A nanobody against the KTSC domain-containing protein of Labrys

The starting design is a nanobody that lays its third hypervariable loop, CDR3, along a strand of its target, a KTSC domain-containing protein from Labrys, while its framework covers a neighbouring surface. All structures and effects on binding described here are computed, and none has been measured.

The target sequence is: MSHPSNSESYVIEISGAAVGIVVREPQARRFAFHAASRRFSRFDGMTFVGPRDAERYLSGQVARRLHSLLEELVA

The starting nanobody is: QVQLVESGGGMVQPGGSLRLSCAASGFTLGSYDMSWVRRAPGKGPEWVSTIYRGGGSISYADSVKGRFTISRDNAKNTLYLQMNSLKPEDTALYYCARNTLTYDGIHRLHWGQGTQVTVSS

Here is the predicted structure of the unmutated complex.
Amino acid sequence: MSHPSNSESYVIEISGAAVGIVVREPQARRFAFHAASRRFSRFDGMTFVGPRDAERYLSGQVARRLHSLLEELVA
Amino acid sequence: QVQLVESGGGMVQPGGSLRLSCAASGFTLGSYDMSWVRRAPGKGPEWVSTIYRGGGSISYADSVKGRFTISRDNAKNTLYLQMNSLKPEDTALYYCARNTLTYDGIHRLHWGQGTQVTVSS
């Protein structure tokens, strides 16, 4: 029943690479994330107020993972 | 009036190939980043591929890398998706989409009505 032309959609890019899209259906309050990368599959279905909020959150998760890996290497 | 009309869908056996076309009207296709998005039965939309304007780079979803090729013919104002080594999980309604860069640097998608691809034995 949902047509893509009736929804609001955005590409989410991290470090210049598309990792998925966020879609807000006409009756919904929030955007749902649909992952296109295995790295981000655990976030599939999460909801966000807007596309920038999704981008910030996912970028932050990449930064946290990198920090954790660096701590392991220097320990 | 901006229009995106997809065609070339159909039924094909696993391992087969299809080429989708998207005829654009009302705008110059080469001036925009263009994407393919698909929606499988009972599932949410999945971004498939983007070709960036000005002969720029191309991106693919992990699930289609090495099997699908996005391209465009600016003289015909047409976007293409060559799909090889098709699998049952590629069954979906495939949409052509125009990316519009918003003022805050995020790409909004505007997509058409779609063309059905069914991969089945």

Numbering runs sequentially along each chain and follows no antibody scheme. Binder His107 and Leu109 form backbone hydrogen bonds with target Val11 and Ser9, while the side chains of binder Ile106 and Arg108 lie against target Tyr10. Framework residues Pro45, Trp47 and Trp111 gather around target Ile21. Among the polar contacts, binder Arg39 forms a salt bridge with target Glu25, and binder Tyr52 in CDR2 hydrogen bonds to target Glu13.

Each mutant is compared with the parent sequence, meaning the best-ranked design up to that point. A substitution is carried forward only when its mutant becomes the new parent.

With aspartate in place of Ile106, the nanobody ranks about the same as the starting design. Both side chains touch target Tyr10, Pro51 and Arg52, where the strand lies beside a helix. A carboxylate might be expected to pair with that arginine, but no salt bridge appears.

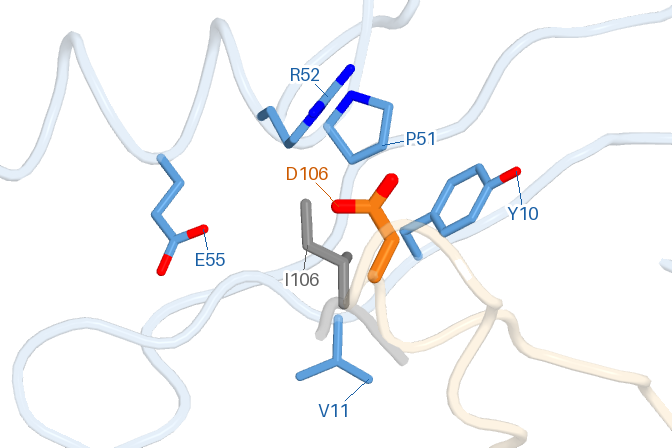
Aspartate in place of Ile106, with the old side chain in gray, the new one in orange, and target residues including Tyr10, Pro51 and Arg52 in blue. These views use one predicted model apiece and draw its polar contacts as dashes; the discussion ignores those that don't recur across predictions.

Tyrosine in place of Ile106 leaves predicted affinity essentially unchanged. The aromatic ring meets the same target residues as isoleucine, so the site appears to have room for a larger group without rewarding bulk alone.

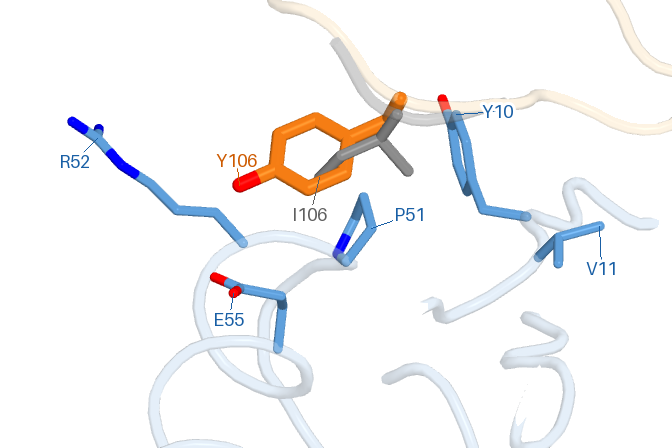
Tyrosine in place of Ile106, beside target Tyr10, Pro51 and Arg52.

Lysine in place of Arg108 is predicted to be harmless. Arginine lies against target Glu8 and Tyr10, whereas lysine keeps only the tyrosine contact. The contact with Glu8 therefore seems to contribute little.

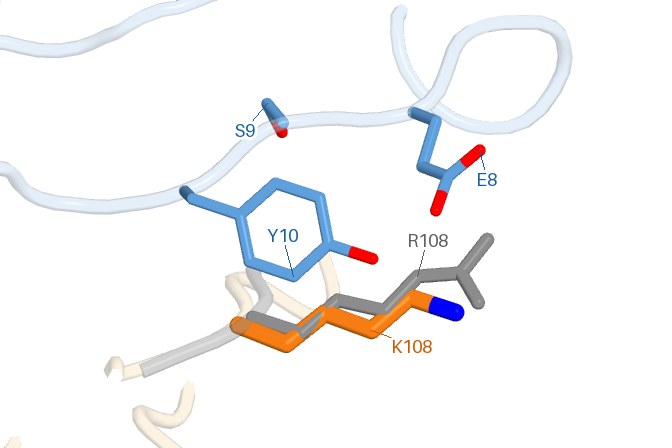
Lysine in place of Arg108, with target Glu8, Ser9 and Tyr10.

The mutant with isoleucine in place of His107 ranks level with the parent sequence. It retains the backbone hydrogen bond and side-chain contact with target Val11 and also reaches target Glu13, while binder Arg108 gains a salt bridge to target Glu8. These additions bring no evident advantage.

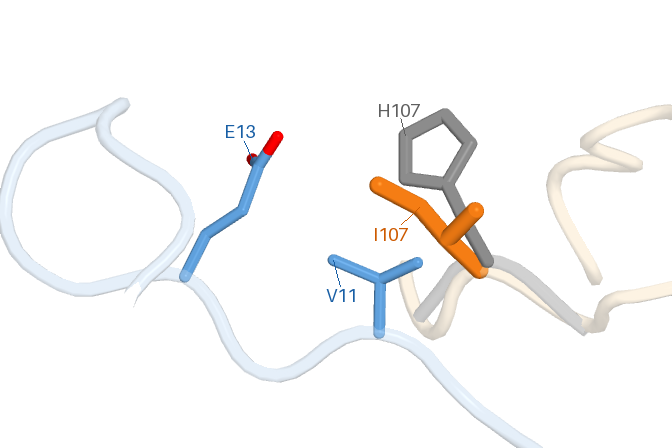
Isoleucine in place of His107, near target Val11 and Glu13.

Histidine in place of Arg108 has little effect on predicted affinity. Like lysine, it gives up target Glu8 and stays against target Tyr10. Because histidine is mostly uncharged at neutral pH, the result suggests that this position does not require a positive charge.

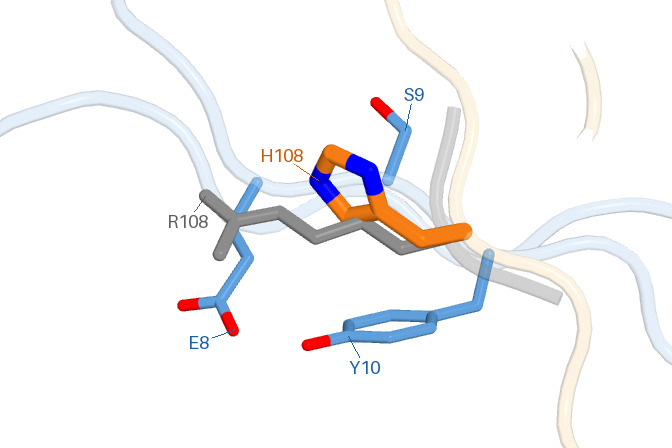
Histidine in place of Arg108, alongside target Glu8, Ser9 and Tyr10.

With asparagine in place of His107, the ranking holds steady. The smaller side chain no longer rests on target Val11, but the backbone hydrogen bond to that residue survives. The main chain appears to supply the useful contact here.

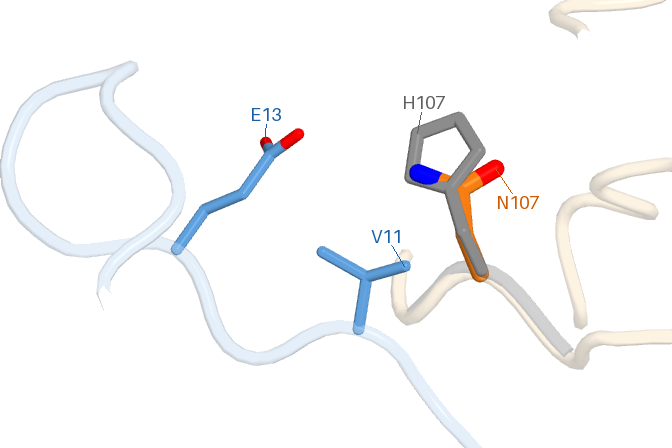
Asparagine in place of His107, with target Val11 and Glu13.

Methionine in place of Ile106 makes predicted affinity rise sharply. It preserves the contacts with target Tyr10, Pro51 and Arg52 and extends to Glu55 on the target helix, while binder His107 gains a contact with target Glu13. A flexible, unbranched, nonpolar side chain may fit between strand and helix in a way that isoleucine, aspartate and tyrosine cannot. This mutant becomes the parent sequence.

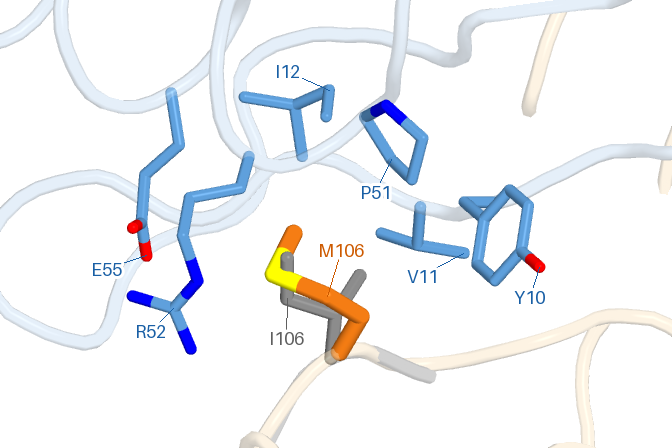
Methionine in place of Ile106, among target Tyr10, Ile12, Pro51, Arg52 and Glu55.

Asparagine in place of His107, now alongside Met106, is predicted to be harmless. In this parent the histidine touches target Glu13 and hydrogen bonds to it. Asparagine loses both interactions but keeps the backbone bond to target Val11, and a salt bridge between binder Asp104 and target Arg52 also disappears. The lost interactions seem to matter little on balance.

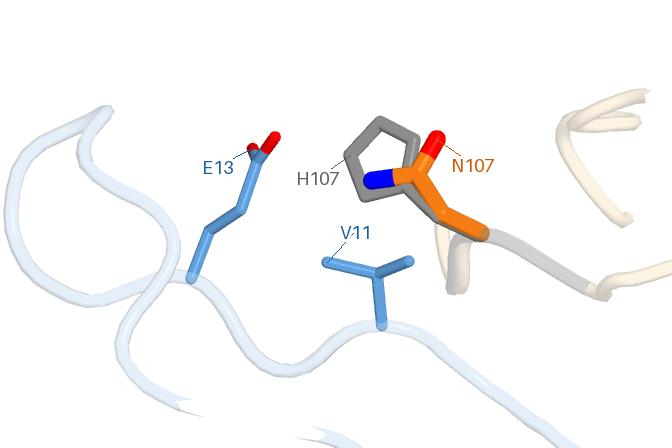
Asparagine in place of His107 in the Met106 background, near target Val11 and Glu13.

The mutant carrying arginine in place of Leu101 ranks better. Neither side chain makes a persistent contact with the target from this CDR3 position, so the contacts do not explain the gain. Arg101 joins Met106 in the parent sequence.

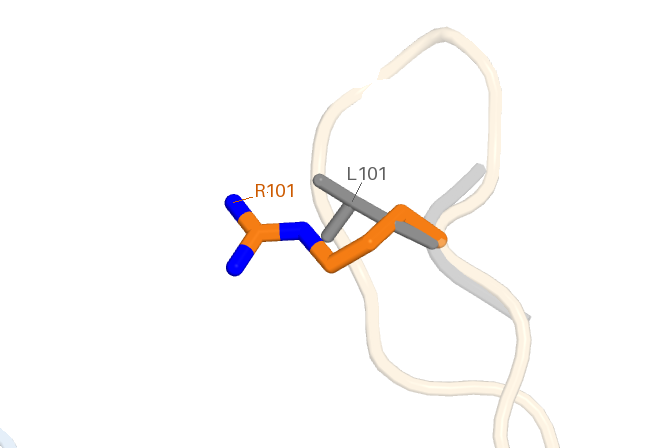
Arginine in place of Leu101, with no target residue close enough to be drawn.

When this parent receives lysine in place of Arg108, predicted affinity scarcely moves. The arginine here forms a salt bridge with target Glu8, which lysine forfeits while remaining against target Tyr10. Surface ion pairs often yield little net benefit because both partners are well solvated when apart, and that may apply here.

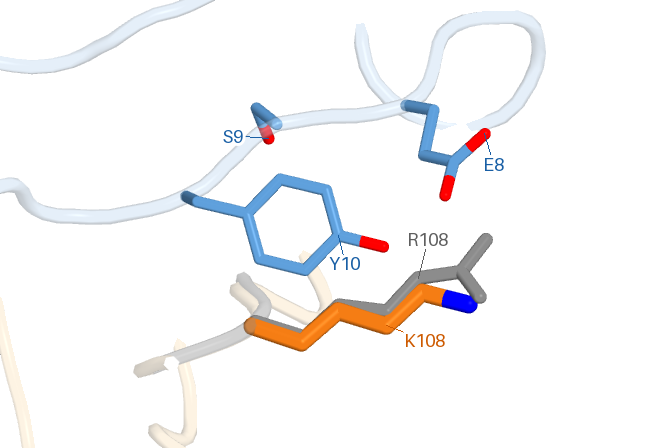
Lysine in place of Arg108 in the Arg101 and Met106 background, with target Glu8, Ser9 and Tyr10.

Serine in place of His107 is predicted to be helpful. Serine keeps the backbone hydrogen bond to target Val11 and gives up the histidine's contacts with target Glu13, which now forms a salt bridge with binder Arg101. The small side chain plausibly clears the arginine's path to the glutamate. Asparagine also releases Glu13, without benefit, but it appears only in mutants that still have Leu101, so the effects of size and background cannot be separated. Ser107 is carried into the parent sequence.

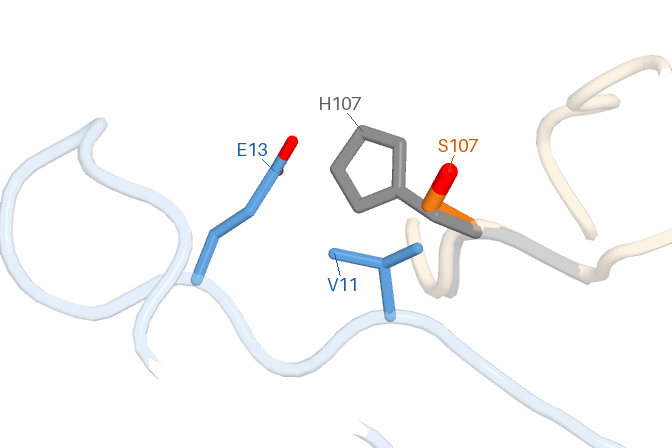
Serine in place of His107, beside target Val11 and Glu13.

With proline in place of Arg108, predicted affinity falls steeply. Proline still touches target Glu8 and Tyr10 but forms no salt bridge, a loss that lysine tolerates. More telling is that neighbouring binder Ser107 loses its backbone hydrogen bond to target Val11. The framework also shifts: binder Pro45 and Trp47 leave target Ile21, binder Val37 moves against it, and binder Asp33 approaches the like charge of target Glu13. Proline's constrained backbone probably distorts the strand pairing and, with it, the seating of the nanobody.

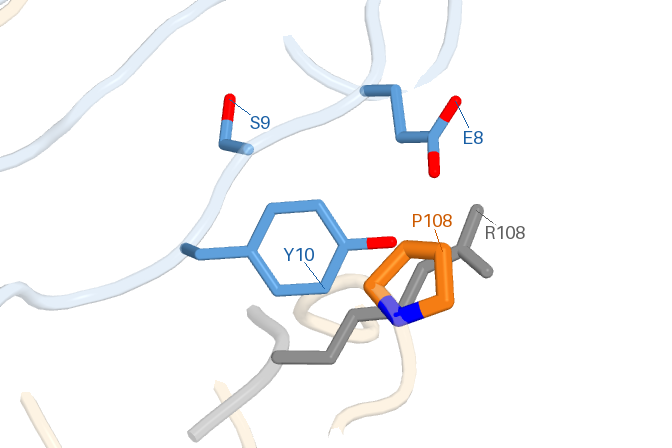
Proline in place of Arg108, with target Glu8, Ser9 and Tyr10.

Asparagine in place of Leu109 ranks far worse than the parent sequence. It retains the backbone bond to target Ser9 and adds another hydrogen bond to that residue, but loses leucine's contact with target Val11. Elsewhere, the backbone of binder Asp104 releases target Arg52, and those of binder Gly112 and Gln113 bond to target His3. The new hydrogen bonds apparently cannot compensate for putting a polar amide where a hydrophobic side chain sat.

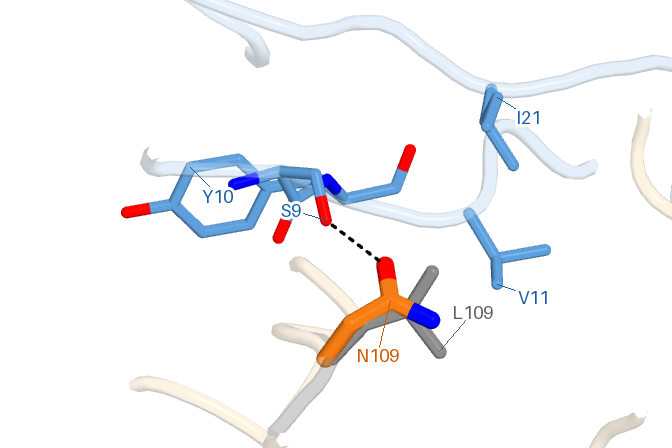
Asparagine in place of Leu109, among target Ser9, Tyr10, Val11 and Ile21.

Isoleucine in place of Leu109 is predicted to be harmful, though less so than asparagine. It keeps all of leucine's contacts and also touches target Tyr10 and Ile21, so no lost contact accounts for the result. Branching next to the backbone may fit less comfortably, which would mean that shape matters here as well as hydrophobicity.

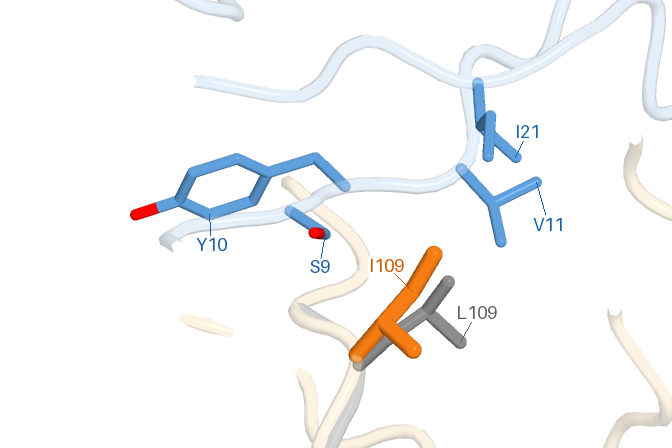
Isoleucine in place of Leu109, with target Ser9, Tyr10, Val11 and Ile21.

Tyrosine in place of Asp104 makes no appreciable difference to the ranking. Aspartate holds target Arg52 through a salt bridge and a backbone hydrogen bond, whereas tyrosine simply lies against it. Either those polar interactions are worth little or the aromatic contact makes up for them. The parent keeps Asp104.

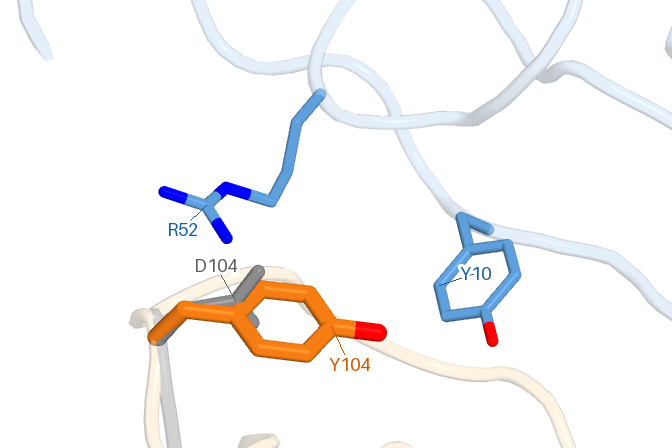
Tyrosine in place of Asp104, near target Tyr10 and Arg52.

With glutamate in place of Ser107, predicted affinity falls. The backbone bond to target Val11 persists, but in the framework binder Ala61 loses contact with target Ala36, and binder Asp62 with target Ser37. One possible cause is that the new negative charge sits unfavorably near target Glu13, although the contacts show no direct repulsion.

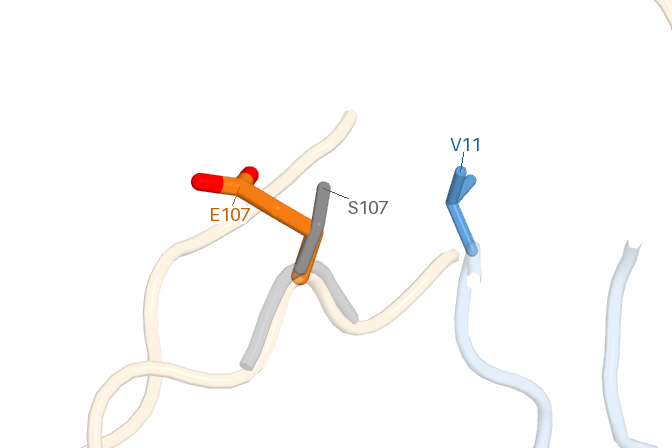
Glutamate in place of Ser107, beside target Val11.

The best design overall has arginine in place of Leu101, methionine in place of Ile106 and serine in place of His107. It ranks far better than the starting design, and its interface is predicted with confidence.

Its sequence is: QVQLVESGGGMVQPGGSLRLSCAASGFTLGSYDMSWVRRAPGKGPEWVSTIYRGGGSISYADSVKGRFTISRDNAKNTLYLQMNSLKPEDTALYYCARNTRTYDGMSRLHWGQGTQVTVSS

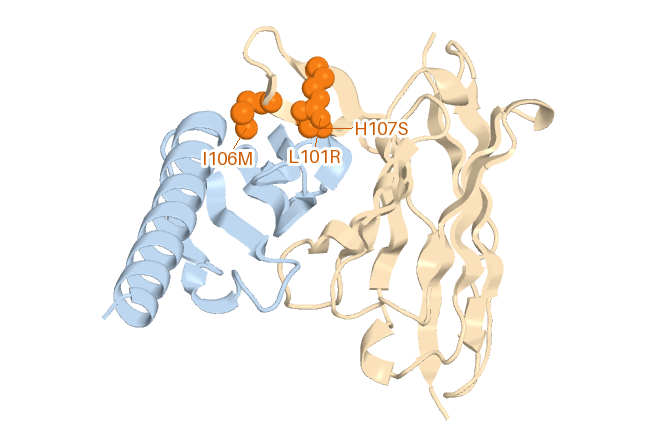
The whole final complex, with the target in pale blue, the binder in pale orange, and binder Arg101, Met106 and Ser107 as orange spheres.

Against this target, the predictions favor a binder whose CDR3 backbone pairs with target Val11 and Ser9 through positions 107 and 109. The best design supports this pairing with framework Pro45 and Trp47 over the nonpolar surface around target Ile21, and framework Tyr95 and Trp111 against target Pro4. It also has polar links from binder Arg39, Tyr52 and Asp62 to target Glu25, Glu13 and the Ala36 to Arg38 loop, respectively. These supporting positions are never varied, so their individual worth is unknown.

Among the binder side chains that are varied, the strongest predicted preferences are for methionine at 106, reaching from target Tyr10 to Glu55, and leucine at 109, against target Val11. A small serine at 107 is favored alongside an arginine at 101 that can pair with target Glu13. Position 108 accepts arginine, lysine or histidine, and position 104 accepts aspartate or tyrosine. The predictions argue against proline at 108 within the paired strand, a polar or beta-branched residue at 109, and a negative charge at 107.